Edits to a minibinder against a Lacticaseibacillus TetR family regulator

The starting design is a 64-residue minibinder that rests its second and third helices against a mostly helical surface of the target, a TetR family transcriptional regulator from Lacticaseibacillus. All structures and effects described here are computed, not measured.

Target: MVGISHDTDQRILEQAMNMIRENGEDQLSLRKLARAIGLTTGAFYKHFATKDALLRAVTQLLSQREEAEMAQVLGQITDPEEKLLVMAAEILERFEADPHLMHFLFFNPAARDVLKVEPGQFGFYDQVIQLIKDVLRKRGITIDPQILFIQLWSFIQGYGLLIDSGITSYDPNLVRKTLKDLLEVSND

Starting design: MKKISREEARRIVREVERAMRRSGTKNKEAKGFLPLLLEAALEGDTPAYKIRFLARLVLKAIER

Predicted starting complex, target first:
Amino acid sequence: MVGISHDTDQRILEQAMNMIRENGEDQLSLRKLARAIGLTTGAFYKHFATKDALLRAVTQLLSQREEAEMAQVLGQITDPEEKLLVMAAEILERFEADPHLMHFLFFNPAARDVLKVEPGQFGFYDQVIQLIKDVLRKRGITIDPQILFIQLWSFIQGYGLLIDSGITSYDPNLVRKTLKDLLEVSND
Amino acid sequence: MKKISREEARRIVREVERAMRRSGTKNKEAKGFLPLLLEAALEGDTPAYKIRFLARLVLKAIER
């Protein structure tokens, strides 16, 4: 249950997410946000002193929600390769459905630090690395899991941007072929 | 982000439940995904992509 000393923080973060979904991160104004939730500018600064601090908190909240929701889906799947494909499908379909928020999640400063964070700081990163290790073990491949993570992350981000820009659409066969090809090359 | 109407969400759920019954599947994944779809459909203001995504997971699992 939430609603302790950070209940106002939660309301600020929810409103920020809505504003990002509607108009994108570039249009997010702290003054408009404070006004929308009934705070003076001074009162708002007590919760988030900078736009960067606010955006990092929004990223963390969204990451927690996405991880919890995805964990329910992945819990129904046994095959780690299928888990990766289902995660990719959810991410890529959301680039079509929720482009402003997905662009924010992948390209704001907190998202750019995901590869630099220490283990345990972002559960999503730890979950994906573990799935990759499970896939490599199942296939008998002895490559650094972080190499495959970077390859897959790069593909998903690049493909997501192409989908977001309207150049192409999500094709699950492309994703499946890409994973298969990467695993076959790594097996060499 | 587009939201799905309650009527359309119920229609999708009924179609998936009917496919589940017709298939007679014992597939563990299909049985596991269906409650997730039902929970999402009962929530207000559910994103359309979430309902479609979960429905596809059930339907693809039935086909296996």

From helix 2, the binder's E29, F33 and L36 cover the target's Q72, V73, Q76 and I77. From helix 3, F53 and L57 lie against the target's V86, A89 and E90, Y49 meets its R94 and A97, and K50 and R56 form salt bridges to its E69 and E93. The binder's M1 touches target R21 and D98. Each round edits the binder, and is compared with the best design so far, called the parent.

Round 1 changes E to H at position 29, G to H at 32 and R to Y at 64. The modelled interaction gets much weaker. The original residues lie by target I77, Q76 and E82, respectively. Rings may crowd these edge sites, but the variant has no reliable placement to show this.

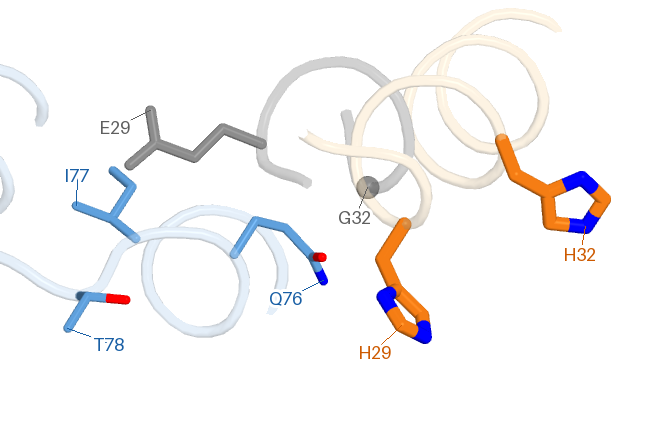
E to H at 29 and G to H at 32, overlaid on the parent's pose near target Q76, I77 and T78, with old side chains gray, new ones orange and target residues blue. Each close-up shows one of several predicted models, with close polar atoms joined by dashes; only those that persist from model to model count as bonds in the text.

Round 2 makes L to F at position 36, K to Y at 50, L to W at 57 and R to Y at 64. Together they are predicted to diminish binding sharply, leaving the pose uncertain. Larger aromatics replace the leucines that fit against target V73 and V86, and the charge that pairs with target E69 is removed.

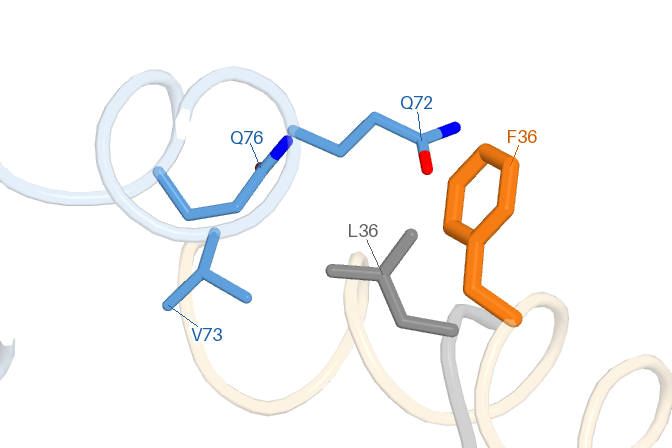
L to F at 36, overlaid on the parent's pose beside target Q72, V73 and Q76.

Round 3 changes only E to D at position 29, and the modelled interaction weakens greatly. The side chain beside target I77 keeps its charge and loses one methylene. That small difference does not readily explain why no dependable pose remains.

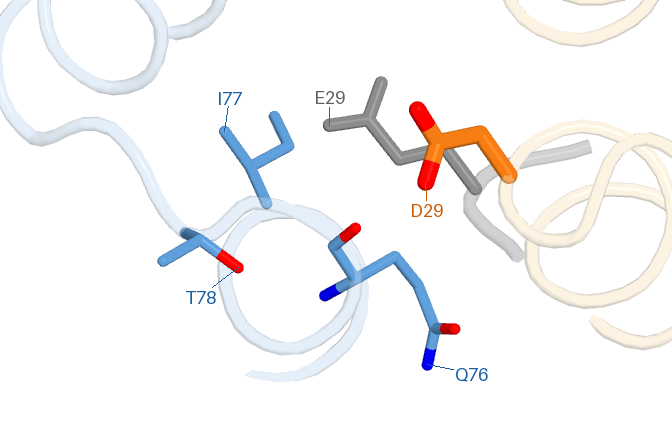
E to D at 29, with target Q76, I77 and T78.

Round 4 combines F to Y at position 33, K to E at 50, L to F at 54 and R to K at 56. Predicted binding falls steeply. The complex is too uncertain to inspect, but E50 would face target E69 with a like charge, and Y33 would bring a hydroxyl to the greasy patch at target V73 and I77.

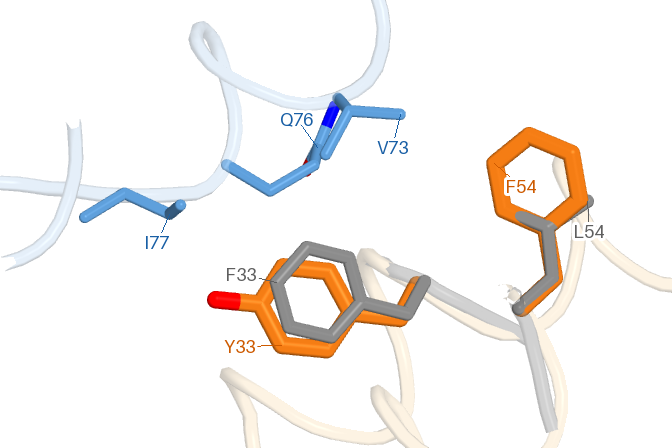
F to Y at 33 and L to F at 54, overlaid on the parent's pose near target V73, Q76 and I77.

Round 5 changes P to R at position 35. The modelled interaction gets stronger, and this variant becomes the parent. The proline has no lasting target contact, whereas the arginine just reaches target Q76. Removing a proline may also steady helix 2.

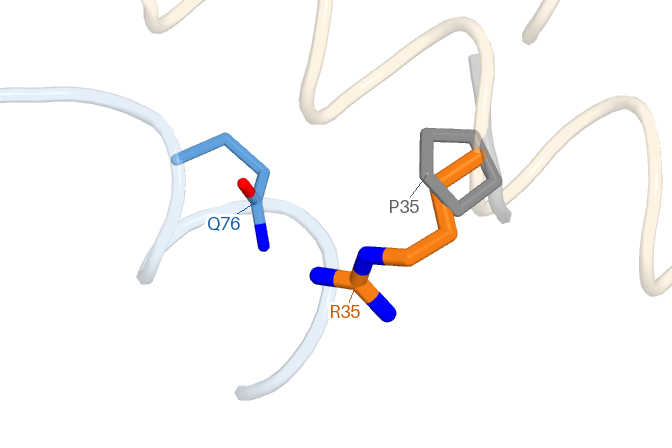
P to R at 35, with target Q76.

Round 6 makes R to Q at position 35, L to E at 36, F to L at 53 and R to N at 56. The set is predicted to diminish binding greatly, and no clear pose emerges. It puts a charge against target V73, removes the ring over target A89 and E90, and gives up the salt bridge to target E93.

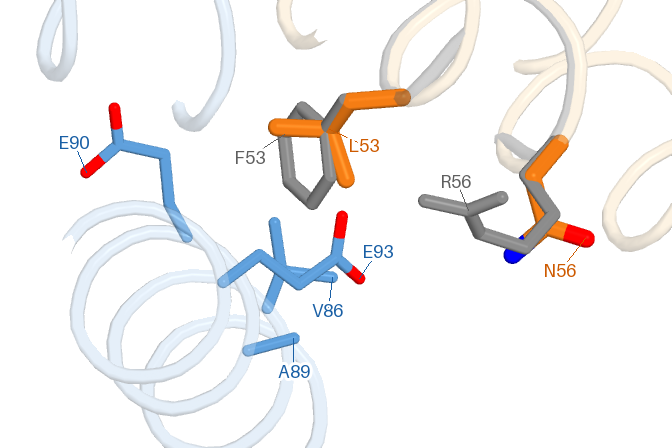
F to L at 53 and R to N at 56, overlaid on the parent's pose by target V86, A89, E90 and E93.

Round 7 changes L to Y at position 36, F to V at 53 and L to Q at 54. The modelled interaction is far weaker, with no settled placement. Valine probably cannot span the surface F53 covers, while the other edits add polar groups near target V73.

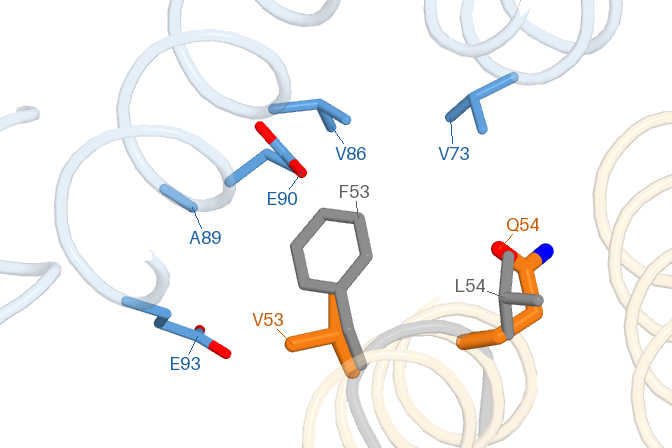
F to V at 53 and L to Q at 54, overlaid on the parent's pose by target V73, V86, A89, E90 and E93.

Round 8 brings E to L at position 29, G to N at 32, F to Y at 53 and R to Y at 56. Predicted binding drops heavily. In the parent, E29 hydrogen bonds to the backbone of target T78 and R56 pairs with target E93. The replacements can reproduce neither interaction, which may be why the pose becomes unreliable.

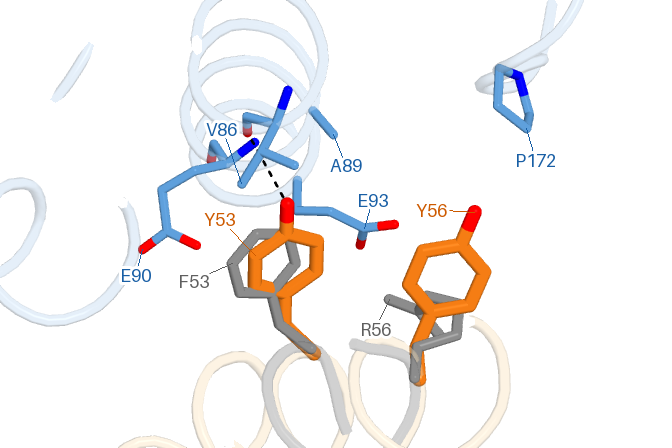
F to Y at 53 and R to Y at 56, with target V86, A89, E90, E93 and P172.

Round 9 makes M to E at position 1, L to N at 36, Y to Q at 49 and F to R at 53. The modelled interaction becomes much weaker. Four packing residues turn polar or charged, including the one beside target D98. With no trustworthy pose, their separate effects are unknown.

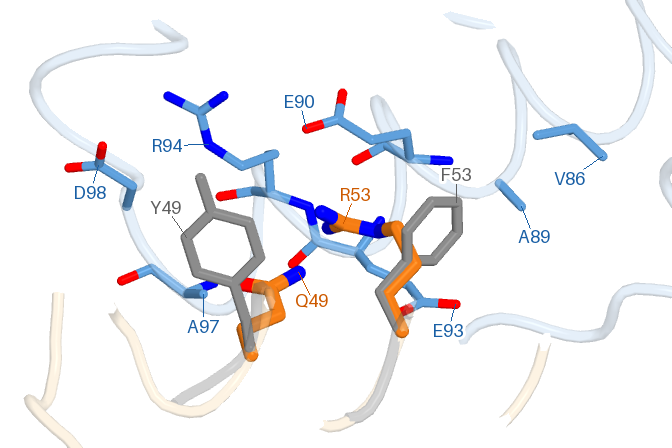
Y to Q at 49 and F to R at 53, overlaid on the parent's pose along target V86, A89, E90, E93, R94, A97 and D98.

Round 10 changes Y to D at position 49, F to Y at 53 and K to L at 60. These edits are predicted to diminish binding severely, and the binder's position is left in doubt. Y49 both hydrogen bonds to target R94 and lies against R94 and A97. Aspartate suits the arginine's charge but offers little packing surface.

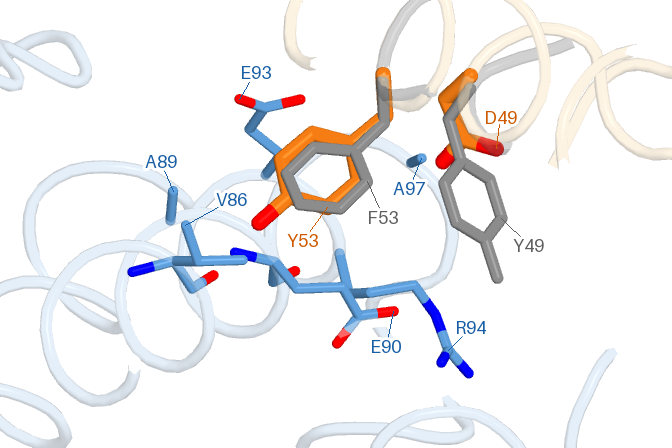
Y to D at 49 and F to Y at 53, overlaid on the parent's pose by target V86, A89, E90, E93, R94 and A97.

Round 11 combines E to D at position 29, F to L at 33 and I to V at 51. They are predicted to boost binding, and all are carried forward. D29 keeps the contacts with target I77 and the T78 backbone and adds a second hydrogen bond to T78. L33 stays on target Q76 and I77 but leaves V73, and position 51 remains off the interface. Binder R35 now hydrogen bonds to target Q76, and R64 settles against target E82. Since D29 alone fares badly in round 3, its effect seems to depend on its neighbours; the smaller L33 may let helix 2 sit differently.

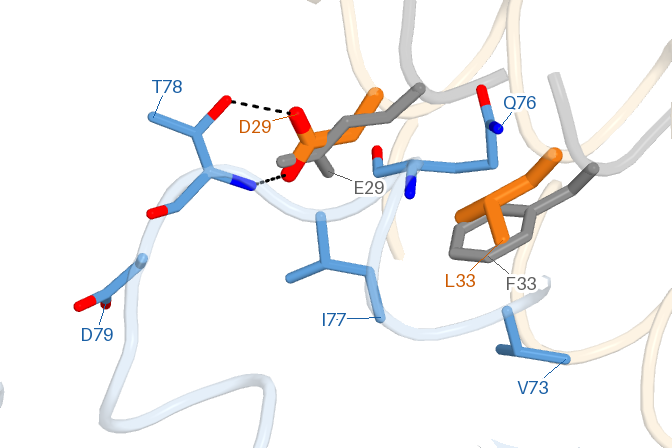
E to D at 29 and F to L at 33, with target V73, Q76, I77, T78 and D79.

Round 12 makes R to L at position 10, D to E at 29 and K to L at 60. The modelled interaction is essentially unchanged, so the parent stays. E29 makes the same contacts as D29, and position 10 lies away from the target. L60 removes a positive charge near target R176, but the variant loses the R35 bond to target Q76 and the F53 contact with target E93. These effects may cancel.

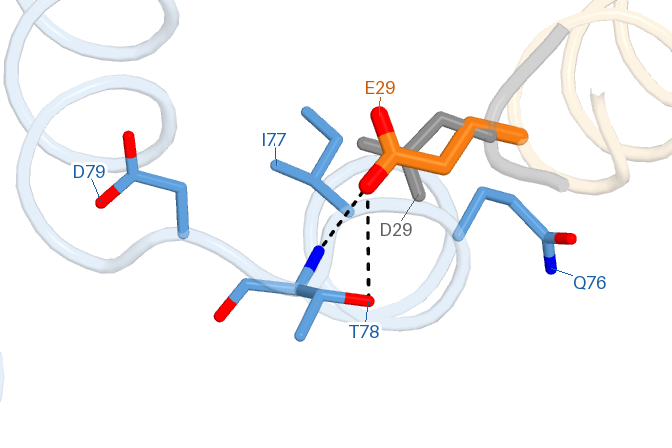
D to E at 29, with target Q76, I77, T78 and D79.

Round 13 changes K to L at position 3, R to K at 6, K to P at 28 and K to E at 60. The modelled interaction strengthens, giving a new parent. None of the new residues makes a persistent target contact. E60 ends the like-charge approach to target R176, a plausible benefit, although round 12 also removes it without a net gain. P28 may stabilise the start of helix 2, but no edit is isolated.

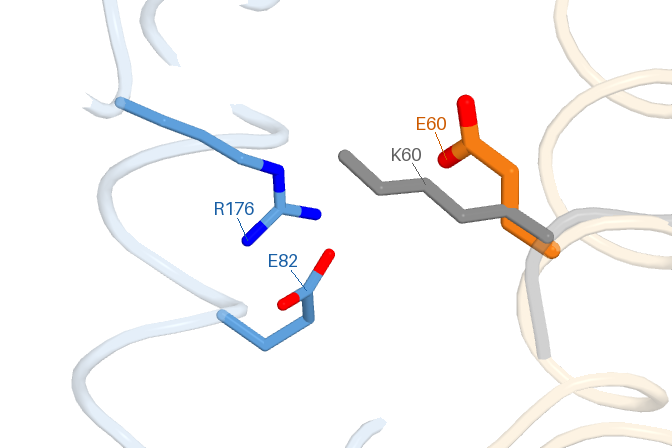
K to E at 60, with target E82 and R176.

Round 14 makes G to A at position 32, Y to Q at 49 and R to H at 56. Predicted binding is greatly diminished, with no credible pose. Glutamine lacks the ring that lies on target R94 and A97, and histidine, shorter and mostly neutral, is a poor substitute in the salt bridge to target E93.

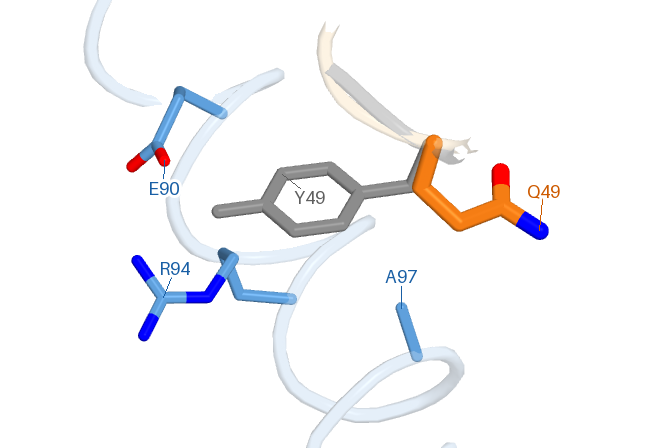
Y to Q at 49, overlaid on the parent's pose near target E90, R94 and A97.

Round 15 changes R to A at position 35, and the modelled interaction gets much weaker. The arginine only brushes target Q76, and alanine loses that touch. So light a contact hardly explains the size of the drop. Because alanine favors helices, the result suggests that arginine offers more than the removal of proline, perhaps through its reach or charge.

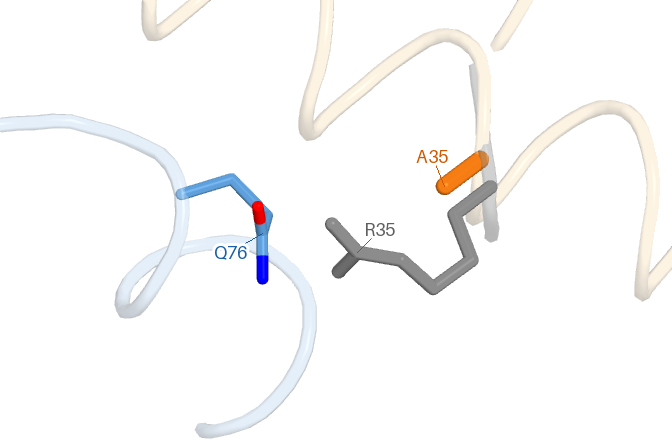
R to A at 35, with target Q76.

Round 16 changes Y to L at position 49. This alone is predicted to diminish binding drastically, leaving no well-defined complex. Leucine is hydrophobic but has neither a flat ring nor a hydroxyl, so the site at target R94 and A97 appears to need one or both.

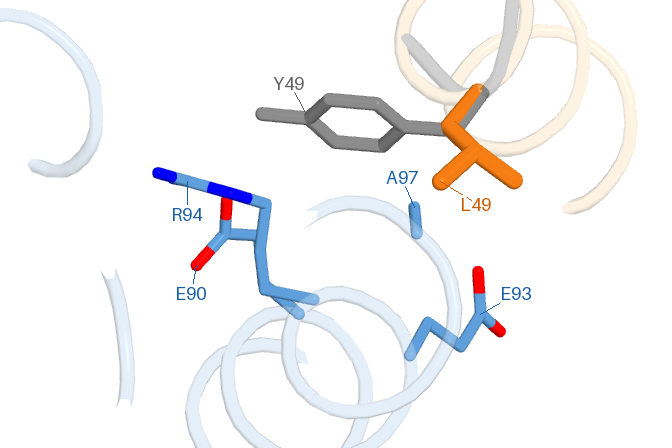
Y to L at 49, overlaid on the parent's pose by target E90, E93, R94 and A97.

Round 17 changes G to N at position 32. The modelled interaction gets weaker, and the parent is kept. Asparagine packs against target Q76, which glycine only grazes, so added contact is no benefit here. A side chain may hinder the close approach of helix 2.

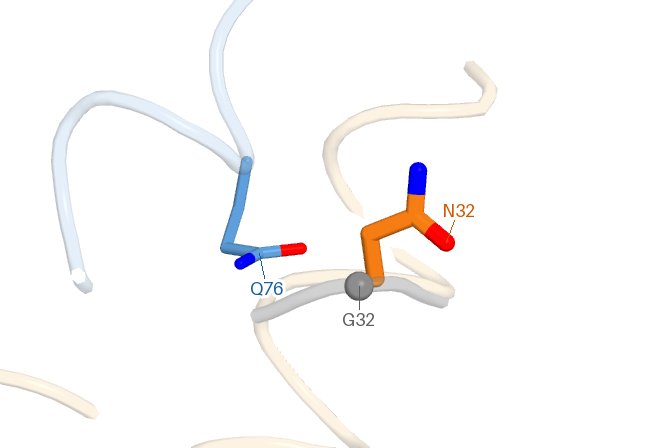
G to N at 32, with target Q76.

The best design is the round 13 variant, which carries the edits of rounds 5, 11 and 13. It has a confidently modelled interface and is predicted to bind far more strongly than the start.

Final design: MKLISKEEARRIVREVERAMRRSGTKNPDAKGLLRLLLEAALEGDTPAYKVRFLARLVLEAIER

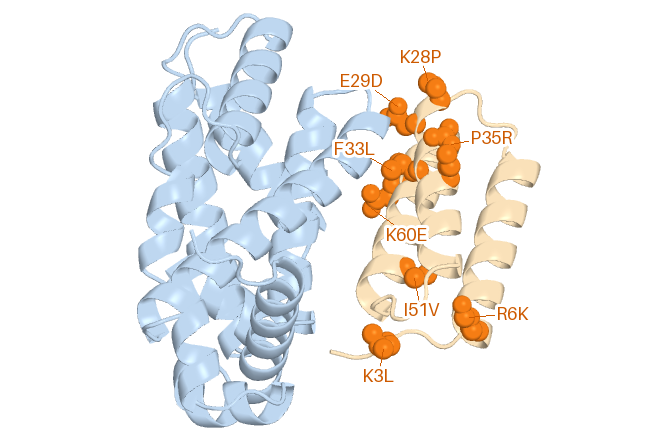
The final complex, with the target pale blue, the binder pale orange and side chains that differ from the start as orange spheres.

Against this target, the predictions favor a helix 3 with tyrosine at 49 for target R94 and A97, phenylalanine at 53 over target V86, A89, E90 and E93, arginine at 56 for target E93, and leucine at 57 for target V86. On helix 2, they favor an acidic residue at 29 for target T78, glycine at 32 and arginine at 35 beside target Q76, and leucines at 33 and 36 along the surface around target V73 and Q76. At the ends, M1 rests on target R21 and D98, and R64 pairs with target E82. Single edits support the choices at 32, 35 and 49, whereas most others rest on contacts and combined edits. The predictions argue against losing the tyrosine at 49, shortening 35 or enlarging 32 and, less directly, against bulkier or more polar residues at the leucine contacts and a positive charge near target R176.